The target is a PPC domain-containing protein from a Marinimicrobia bacterium.

Target sequence: MNGQLSGIGAIKEIEVGAYDLAQKEYVTKKFDEIWELTSYQGNVLLKDGKPFIHAHITISNHSLDVKGGHLFEAQVGVVGEFILRKINTDGKREFDPAIGLACAAFN

Starting binder, a nanobody, numbered sequentially along the chain: EVQLQESGGGLVQAGGSLRLSCAASGSILRNYEVGWYRQAPGKQREVVAVIFQRFFGIYVDSVKGRFTISRDNAKNTVYLQMNSLKPEDTAVYYCNVNKNDNTDSDEWGKGTLVTVSS

The two are predicted to dock like this:
């Protein structure tokens, strides 16, 4: 199940964040209305033997304001068009205590 | 802390259907990746289906077209609809939740047994 995931569309009920390394916490923001999903870029790697997606997005509104960050969740508002490209890799997520996140690791 | 309880397992004939439920208590599943896993006797636990970011699911090839994962955030519950069941689907089914903030935090349910007779 390892791979690259990309997509475009229009989504709603969106929660994104940016990681604060000093606090080891995400600063998050929510958008309930529909936004254009102009970029979804993610990867699927194993974390403790389980598939896990790490994805960052950009979204825009009809005024062409742009927001983005680490995607926690959303719903499809109009459409979602996603492609998963399977990748034969032994990469996996391993917890890095200095960062406080499960980071991609390749052997 | 999230506490998980699976239900809906049982004995079913091949070709039948079951719907599994995973009810969460103690915390809301918002911002969790949720998945169903299974373990047949003498085998390692394997992924069945995972729903990411509330809006798309990834399935192991052996269940594609037969199984559907979904979630109802209002009921704090995740479902696995299992159709066209085969004896090879016989296993203990577990739900797992993991925070989608890439931290080292997950919870497992206790499992529910599904037995598919030929």
């Amino acid at each position: 199940m390892n791979g690259q995931l990309s997509g475009i569309g229009a989504i709603k009920e969106i929660e994104v964040g940016a990681y604060d390394l000093a606090q080891k916490e995400y600063v998050t923001k929510k958008f309930d209305e529909i936004w254009e999903l102009t970029s979804y870029q993610g990867n699927v790697l194993l974390k403790d033997g389980k598939p896990f997606i790490h994805a960052h997005i950009t979204i825009s509104n009809h005024s062409l304001d742009v927001k983005g960050g680490h995607l926690f969740e959303a719903q499809v508002g109009v459409v979602g068009e996603f492609i998963l490209r399977k990748i034969n890799t032994d990469g996996k997520r391993e917890f890095d205590p200095a960062i406080g996140l499960a980071c991609a690791a390749f052997n | 802390e999230v506490q998980l309880q699976e239900s809906g397992g049982g004995l079913v004939q091949a070709g039948g259907s079951l719907r599994l439920s995973c009810a969460a208590s103690g915390s809301i599943l918002r911002n969790y990746e949720v998945g169903w896993y299974r373990q047949a006797p003498g085998k390692q636990r394997e992924v069945v289906a995972v729903i990411f970011q509330r809006f798309f699911g990834i399935y192991v090839d052996s269940v594609k077209g037969r199984f559907t994962i979904s979630r109802d955030n209002a009921k704090n519950t995740v479902y696995l609809q299992m159709n066209s069941l085969k004896p090879e689907d016989t296993a203990v089914y577990y739900c797992n939740v993991n925070k989608n903030d890439n931290t080292d935090s997950d919870e497992w349910g206790k499992g529910t047994l599904v037995t598919v007779s030929s």

Every structure and every binding outcome below was computed; none was measured in the laboratory.

## Round 1: Asn102→Ala

Asn102 sat in CDR3, where it packed on the target's Phe52 and Ala102. It also made two hydrogen bonds to the backbone of the target's Ala102, one from its own backbone and one from its side chain. The substitution cut the side chain back to a methyl group.

It was predicted to be neutral, and the starting design remained the working design. Ala102 of the binder lost those contacts but made a backbone hydrogen bond to the target's Lys47, which may have made up for part of the loss.

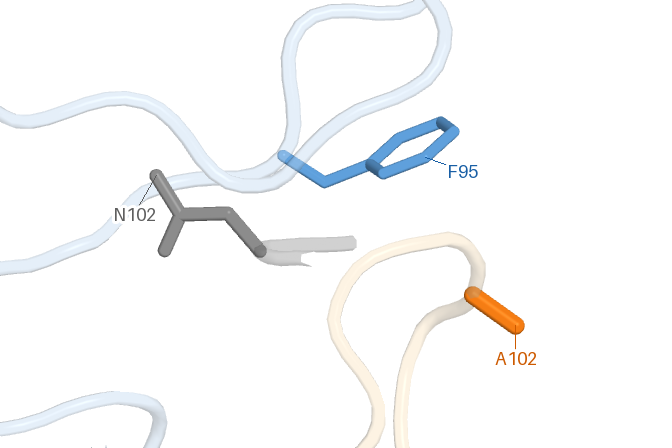
Asn102→Ala near the target's Phe95, with the old binder laid onto the new pose; the old side chain is gray, the new one orange and the target's residues blue. Each close-up shows one of several predicted models, with close polar atoms joined by dashes; the discussion ignores those that don't recur across predictions.

## Round 2: Arg30→Leu + Tyr59→Phe

Arg30, in CDR1, formed salt bridges with the target's Glu15 and Glu73, although the target's own Lys30 lay close by with the same charge. Tyr59, in CDR2, only grazed the target's Met1.

The pair was predicted to bind more weakly, so the working design was kept. Leu30 held no steady contact with the target, while Phe59 grazed Met1 just as the tyrosine had. A likely reason is that leucine, being uncharged, could not pair with the two glutamates, though the substitutions were not tested apart.

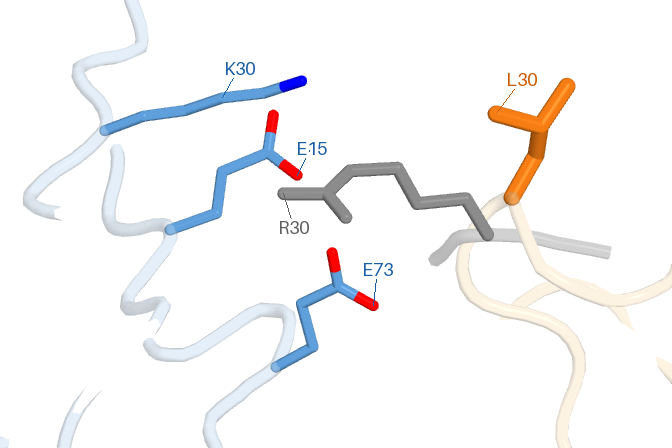
Arg30→Leu beside the target's Glu15, Lys30 and Glu73.

## Round 3: Ile58→Leu + Asn96→Tyr

Ile58, in CDR2, packed on the target's Met1. Asn96, in CDR3, packed on the target's Lys50.

Together the two were predicted to be tolerated, with no real change in affinity, and neither was carried forward. Leu58 kept Met1 and added the target's Val44, while Tyr96 lost its steady contact with the target. Gains at one site may have offset losses at the other, but the pair alone cannot show this.

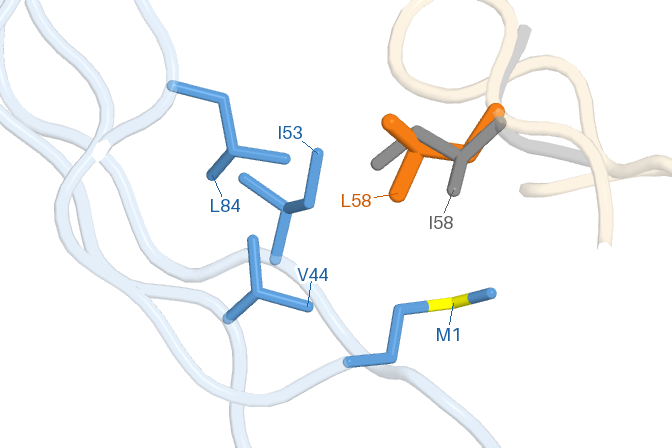
Ile58→Leu among the target's Met1, Val44, Ile53 and Leu84.

## Round 4: Phe55→Ile

Phe55, in CDR2, packed on the target's Ala74 and Phe82. The substitution replaced its aromatic ring with a smaller, branched aliphatic side chain.

Predicted affinity was higher, and Ile55 entered the working design. The new side chain packed on the target's Tyr40, Ala74, Gln75 and Phe82, touching more residues than the larger ring had. The compact shape of isoleucine probably suited this spot better.

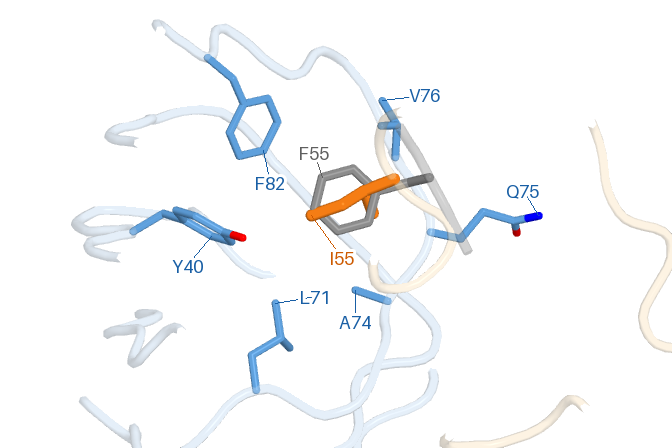
Phe55→Ile among the target's Tyr40, Leu71, Ala74, Gln75, Val76 and Phe82.

## Round 5: Arg30→Tyr + Asn96→Val

In the model of the working design, Arg30 still lay near the target's Lys30, but its salt bridges to the glutamates no longer registered. Asn96 packed on the target's Lys50.

This pair was predicted to be damaging and was dropped. Tyr30 packed on the target's Glu73, Val96 merely brushed Lys50, and contacts shifted elsewhere, some gained and some lost. As with leucine, tyrosine took away a positive charge near acidic target residues, which may have contributed; the role of Val96 cannot be separated out.

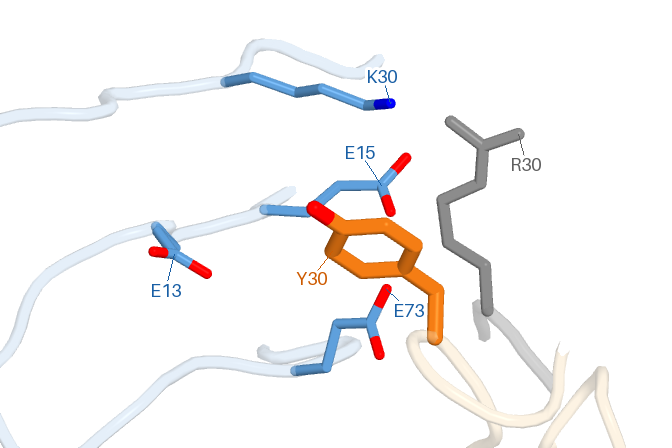
Arg30→Tyr near the target's Glu13, Glu15, Lys30 and Glu73.

## Round 6: Ile58→Val + Asp101→Glu

Ile58 packed on the target's Met1 and Pro51. Asp101, in CDR3, lightly touched the target's Tyr26, Phe72 and Leu101.

The outcome was predicted to be neutral, and the working design did not change. Val58 kept Met1 but lost Pro51, and Glu101 made the same light contacts as the aspartate. Both substitutions were conservative, one trimming an aliphatic side chain and the other lengthening an acid, which fits the small effect.

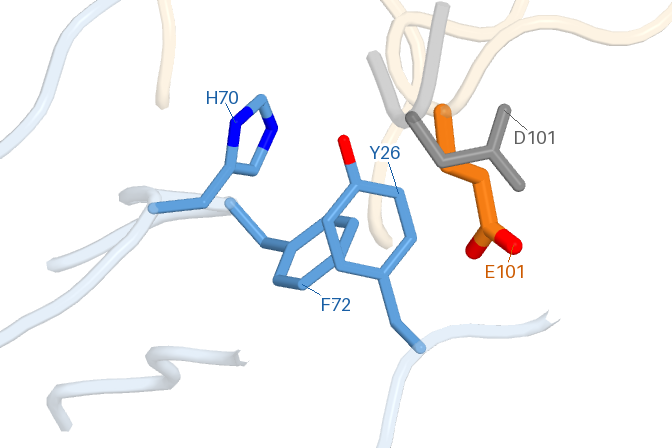
Asp101→Glu near the target's Tyr26, His70 and Phe72.

## Round 7: Leu29→Arg

Leu29, in CDR1, did no more than skim the target's Glu73. The substitution exchanged a greasy side chain for a long, positively charged one.

It was predicted to be tolerated, without gain, and was not carried forward. Arg29 found no steady partner on the target, although the neighboring Arg30 now packed on the target's Glu15. A charge probably adds little where it has no settled partner.

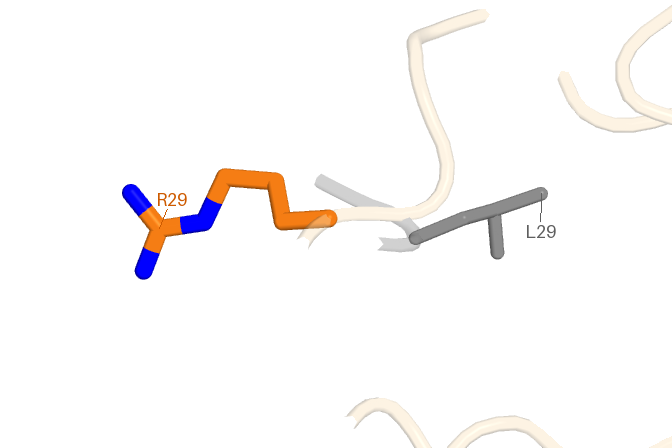
Leu29→Arg, with no target residue close enough to be drawn.

## Round 8: Glu33→Phe + Ile55→Asp

Glu33, in CDR1, made slight contact with the target's Ile53. Ile55 packed on the target's Tyr40, Ala74, Gln75 and Phe82.

The double substitution was expected to be a weaker binder, and the working design stood. Phe33 packed on the target's Phe52 and Ile53, but Asp55 lost all steady contact, and the binder's Gln53 lost its hydrogen bond to the target's Tyr40. A charged aspartate is poorly suited to a largely nonpolar site, which may explain much of the loss, though Phe33 was never tested alone.

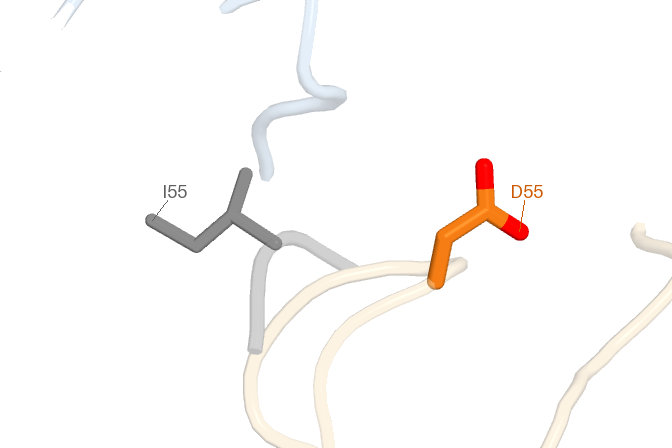
Ile55→Asp, with the old binder laid onto the new pose and no target residue close enough to be drawn.

## Round 9: Phe56→Met

Phe56, in CDR2, packed on the target's Leu5. Methionine kept the site nonpolar but swapped the ring for a flexible chain.

Predicted affinity was essentially unchanged, so Phe56 stayed. Met56 packed on both Leu5 and Phe82 of the target, and Arg30 regained a salt bridge with the target's Glu73. These extra contacts brought no predicted benefit, and the contacts do not say why.

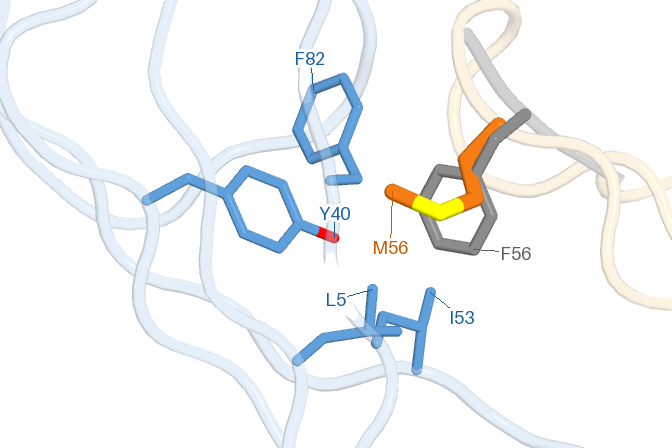
Phe56→Met among the target's Leu5, Tyr40, Ile53 and Phe82.

## Round 10: Phe56→Ile + Ile58→Leu

Phe56 still packed on the target's Leu5, and Ile58 on Met1 and Pro51.

This combination was predicted to be advantageous, and both substitutions joined the working design. Ile56 packed on the target's Leu5, Tyr40, Ile53 and Phe82, while Leu58 reached Met1, Val44 and Ile53. Better filling of a nonpolar surface by aliphatic side chains is a plausible reason. The credit belongs to the pair, since Phe56→Ile was not tried by itself.

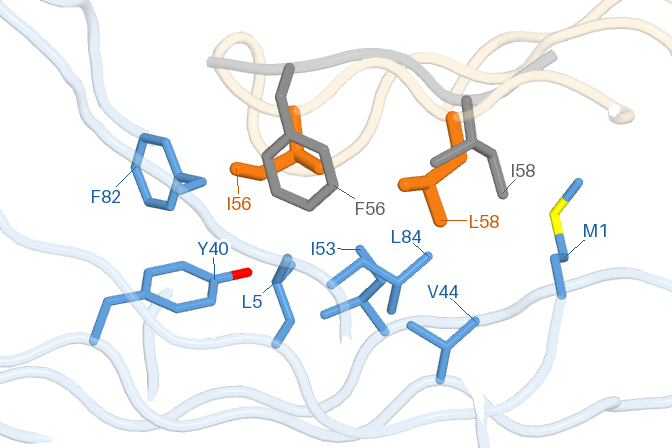
Phe56→Ile and Ile58→Leu among the target's Met1, Leu5, Tyr40, Val44, Ile53, Phe82 and Leu84.

## Round 11: Asn31→Arg + Asn102→Tyr

Asn31, in CDR1, had only loose contact with the target's Glu15, Phe72 and Glu73. Asn102 packed on the target's Phe52, Leu101 and Ala102.

The pair was predicted to bind more tightly, and both substitutions were carried forward. Arg31 formed a salt bridge with Glu15, packed on Phe72 and made a backbone hydrogen bond to Glu73. Tyr102 packed on the target's Tyr26, Phe52, His70, Leu101 and Ala102. A new charge pair and a broader aromatic contact could each have helped, but this round does not divide the gain between them.

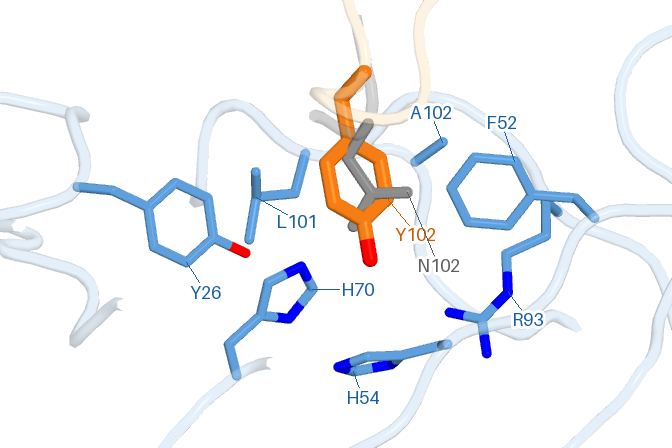
Asn102→Tyr among the target's Tyr26, Phe52, His54, His70, Arg93, Leu101 and Ala102.

## Round 12: Asn100→Tyr

Asn100, in CDR3, used its side chain to hydrogen-bond to the backbone of the target's Phe72. Tyrosine brought a much larger, aromatic group.

The change was predicted to be deleterious, and Asn100 was retained. Tyr100 packed on the target's Phe52 and Phe72, but the hydrogen bond was gone. Its loss probably outweighed the added packing.

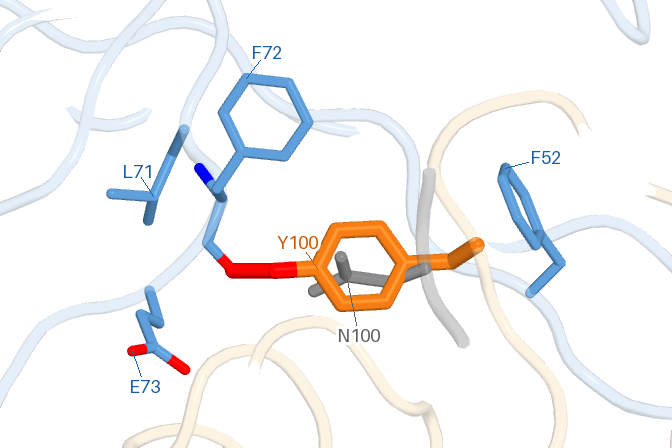
Asn100→Tyr near the target's Phe52, Leu71, Phe72 and Glu73.

## Round 13: Asp101→Tyr

Asp101 now packed on the target's Phe72. The substitution removed its negative charge and added an aromatic ring.

The variant was predicted to bind more weakly, leaving the working design as it was. Tyr101 still packed on Phe72, while the binder's Ile55 lost its contact with the target's Val76. Such small shifts do not clearly explain the result.

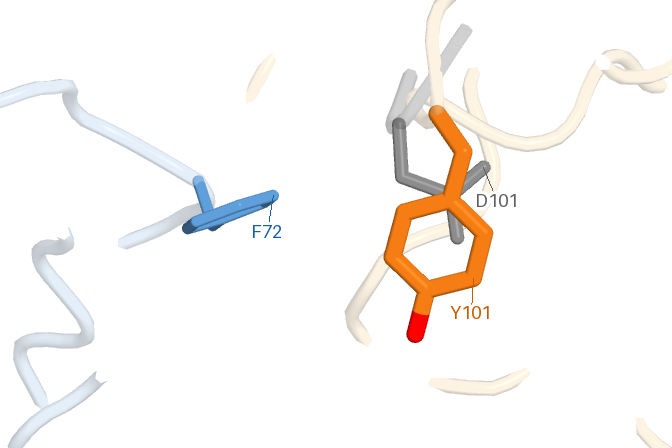
Asp101→Tyr beside the target's Phe72.

## Round 14: Asn100→Tyr + Asp101→Tyr

Here the two tyrosines were combined, replacing both the hydrogen bond from Asn100 to the backbone of the target's Phe72 and the packing of Asp101 on that same residue.

Predicted affinity was lower, and neither tyrosine was kept. Tyr100 packed on the target's Phe52, His70 and Phe72 and hydrogen-bonded to His70, while Tyr101 packed on Tyr26. Even so, the binder's Arg31 lost its backbone hydrogen bond to the target's Glu73. New aromatic contacts evidently did not make up for what was lost in the model.

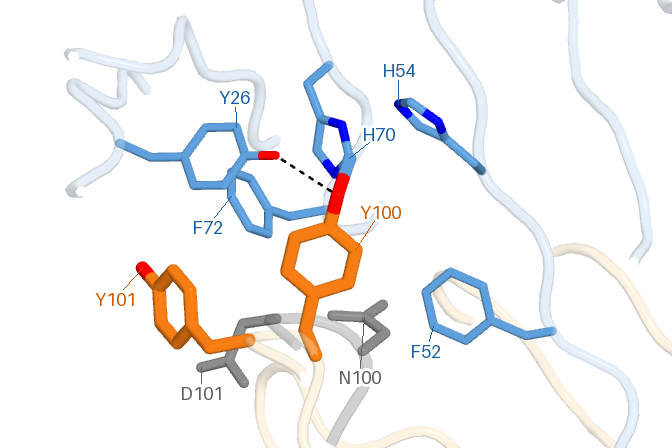
Asn100→Tyr and Asp101→Tyr among the target's Tyr26, Phe52, His54, His70 and Phe72.

## Round 15: Arg31→Asn

This substitution restored the original asparagine at position 31 and left Tyr102 in place. Arg31 had been holding a salt bridge with the target's Glu15, packing on Phe72 and making a backbone hydrogen bond to Glu73.

It was predicted to be severely damaging, a large drop, and Arg31 stayed. Asn31 had no steady contact with the target. Asparagine carries no charge to pair with Glu15, which is the likeliest reason. Because only this position changed, the result isolates the importance of Arg31 in this design.

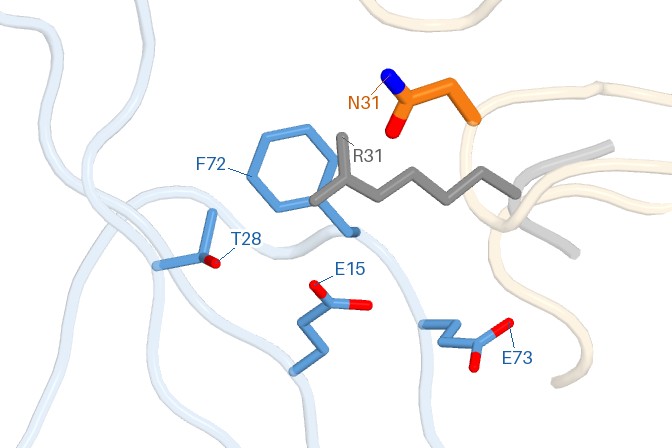
Arg31→Asn near the target's Glu15, Thr28, Phe72 and Glu73.

## Round 16: Tyr102→Trp

Tyr102 packed on the target's Tyr26, Phe52, His70, Leu101 and Ala102. Tryptophan offered a larger aromatic surface.

It was predicted to be neutral, and Tyr102 remained. Trp102 kept all of those contacts, packed on His54 as well, and hydrogen-bonded to Tyr26. The two aromatic side chains probably fill the site about equally well.

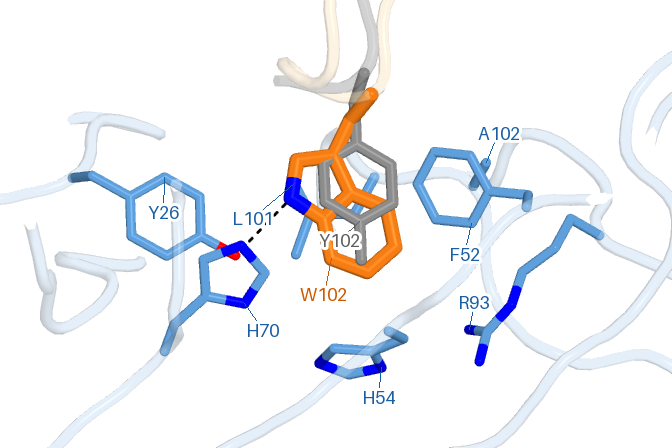
Tyr102→Trp among the target's Tyr26, Phe52, His54, His70, Arg93, Leu101 and Ala102.

## Round 17: Arg54→Gly + Asn100→Tyr

Arg54, in CDR2, packed on the target's Glu73 and formed a salt bridge with it. Asn100 again hydrogen-bonded to the backbone of Phe72.

The pair was expected to be a weaker binder and was set aside. Gly54 barely met the target, and Tyr100 packed on Phe72 without the hydrogen bond. Losing a charge pair may have hurt, but Asn100→Tyr was already unfavorable alone, so the share due to Gly54 is unknown.

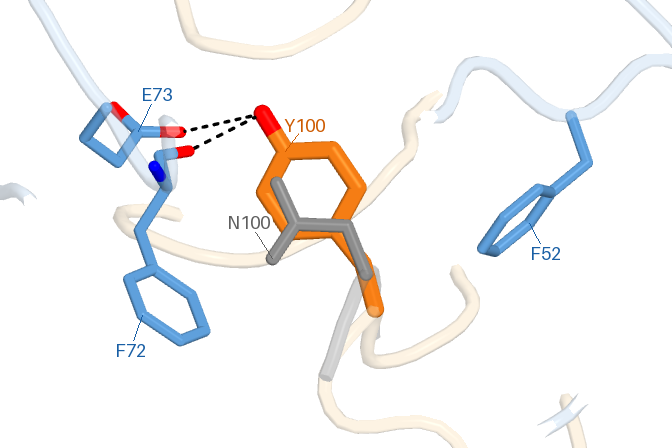
Asn100→Tyr near the target's Phe52, Phe72 and Glu73.

## Round 18: Asn98→Asp

Asn98, in CDR3, made only marginal contact with the target's Lys50. Aspartate is similar in size but negatively charged.

The substitution was predicted to be damaging, so Asn98 was kept. Asp98 did form a salt bridge with Lys50, while the binder's Tyr102 lost its packing on the target's Tyr26. The contacts do not settle why the new charge pair failed to help.

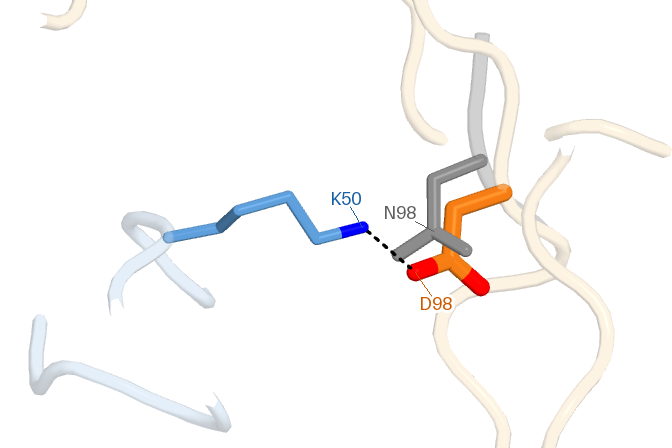
Asn98→Asp beside the target's Lys50.

## Round 19: Asn100→Ala

Alanine removed the side chain that hydrogen-bonded to the backbone of the target's Phe72, this time without adding bulk.

Predicted affinity fell, and the working design was unchanged. Ala100 only brushed Phe72. Since both a small and a large replacement lost the hydrogen bond and did worse, the bond itself is a reasonable explanation.

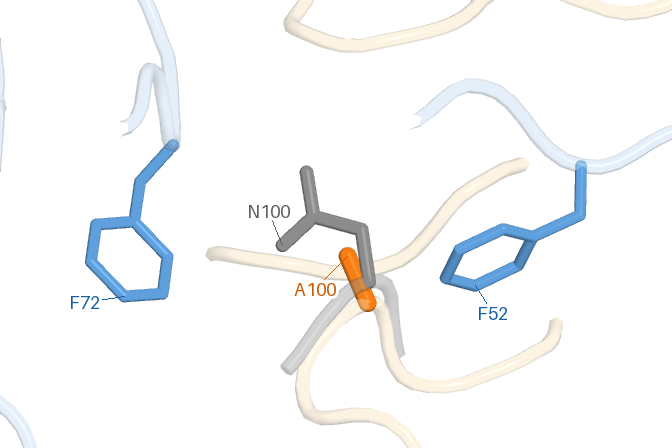
Asn100→Ala near the target's Phe52 and Phe72.

## The best design

The best design overall was the one set in round 11. It carries Asn31→Arg, Phe55→Ile, Phe56→Ile, Ile58→Leu and Asn102→Tyr, and it is predicted to bind far more tightly than the starting nanobody, through a confidently modelled interface.

Final binder sequence: EVQLQESGGGLVQAGGSLRLSCAASGSILRRYEVGWYRQAPGKQREVVAVIFQRIIGLYVDSVKGRFTISRDNAKNTVYLQMNSLKPEDTAVYYCNVNKNDYTDSDEWGKGTLVTVSS

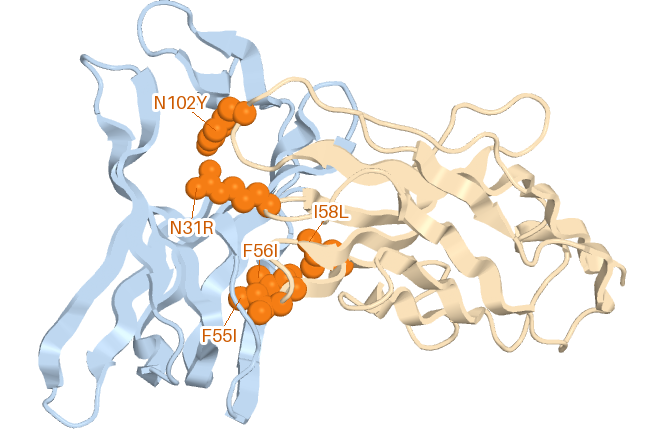
The whole final complex, with the target pale blue, the binder pale orange and the side chains that differ from the start shown as orange spheres.

## What this target wants from a binder

The predictions favor positive charge in CDR1, facing the target's Glu15 and Glu73. Arg31 has the clearest support, because reverting it alone caused a large predicted loss. Keeping Arg30 also looks wise, although both of its replacements were tested alongside other substitutions. Arg29, which found no partner, brought no gain.

In CDR2, the predictions favor compact aliphatic side chains against the target's nonpolar patch around Leu5, Tyr40, Ile53 and Phe82. Isoleucine beat phenylalanine at position 55, and aspartate there looks risky, though it was tested only with Phe33. Ile56 and Leu58 were favorable as a pair; position 58 otherwise tolerated isoleucine, leucine or valine in the contexts tried.

In CDR3, Asn100 deserves protection for its side-chain hydrogen bond to the backbone of the target's Phe72, since neither tyrosine nor alanine replaced it successfully. Asp101 is best left acidic: glutamate was tolerated alongside Val58, while tyrosine was unfavorable. Position 102 accepts a large aromatic residue, with tyrosine and tryptophan about equal, but how much Tyr102 itself contributed remains unresolved.

More contacts did not always mean better predicted binding. Asp98 gained a salt bridge and Tyr100 gained packing, yet both did worse. A new contact is best weighed against whatever it displaces.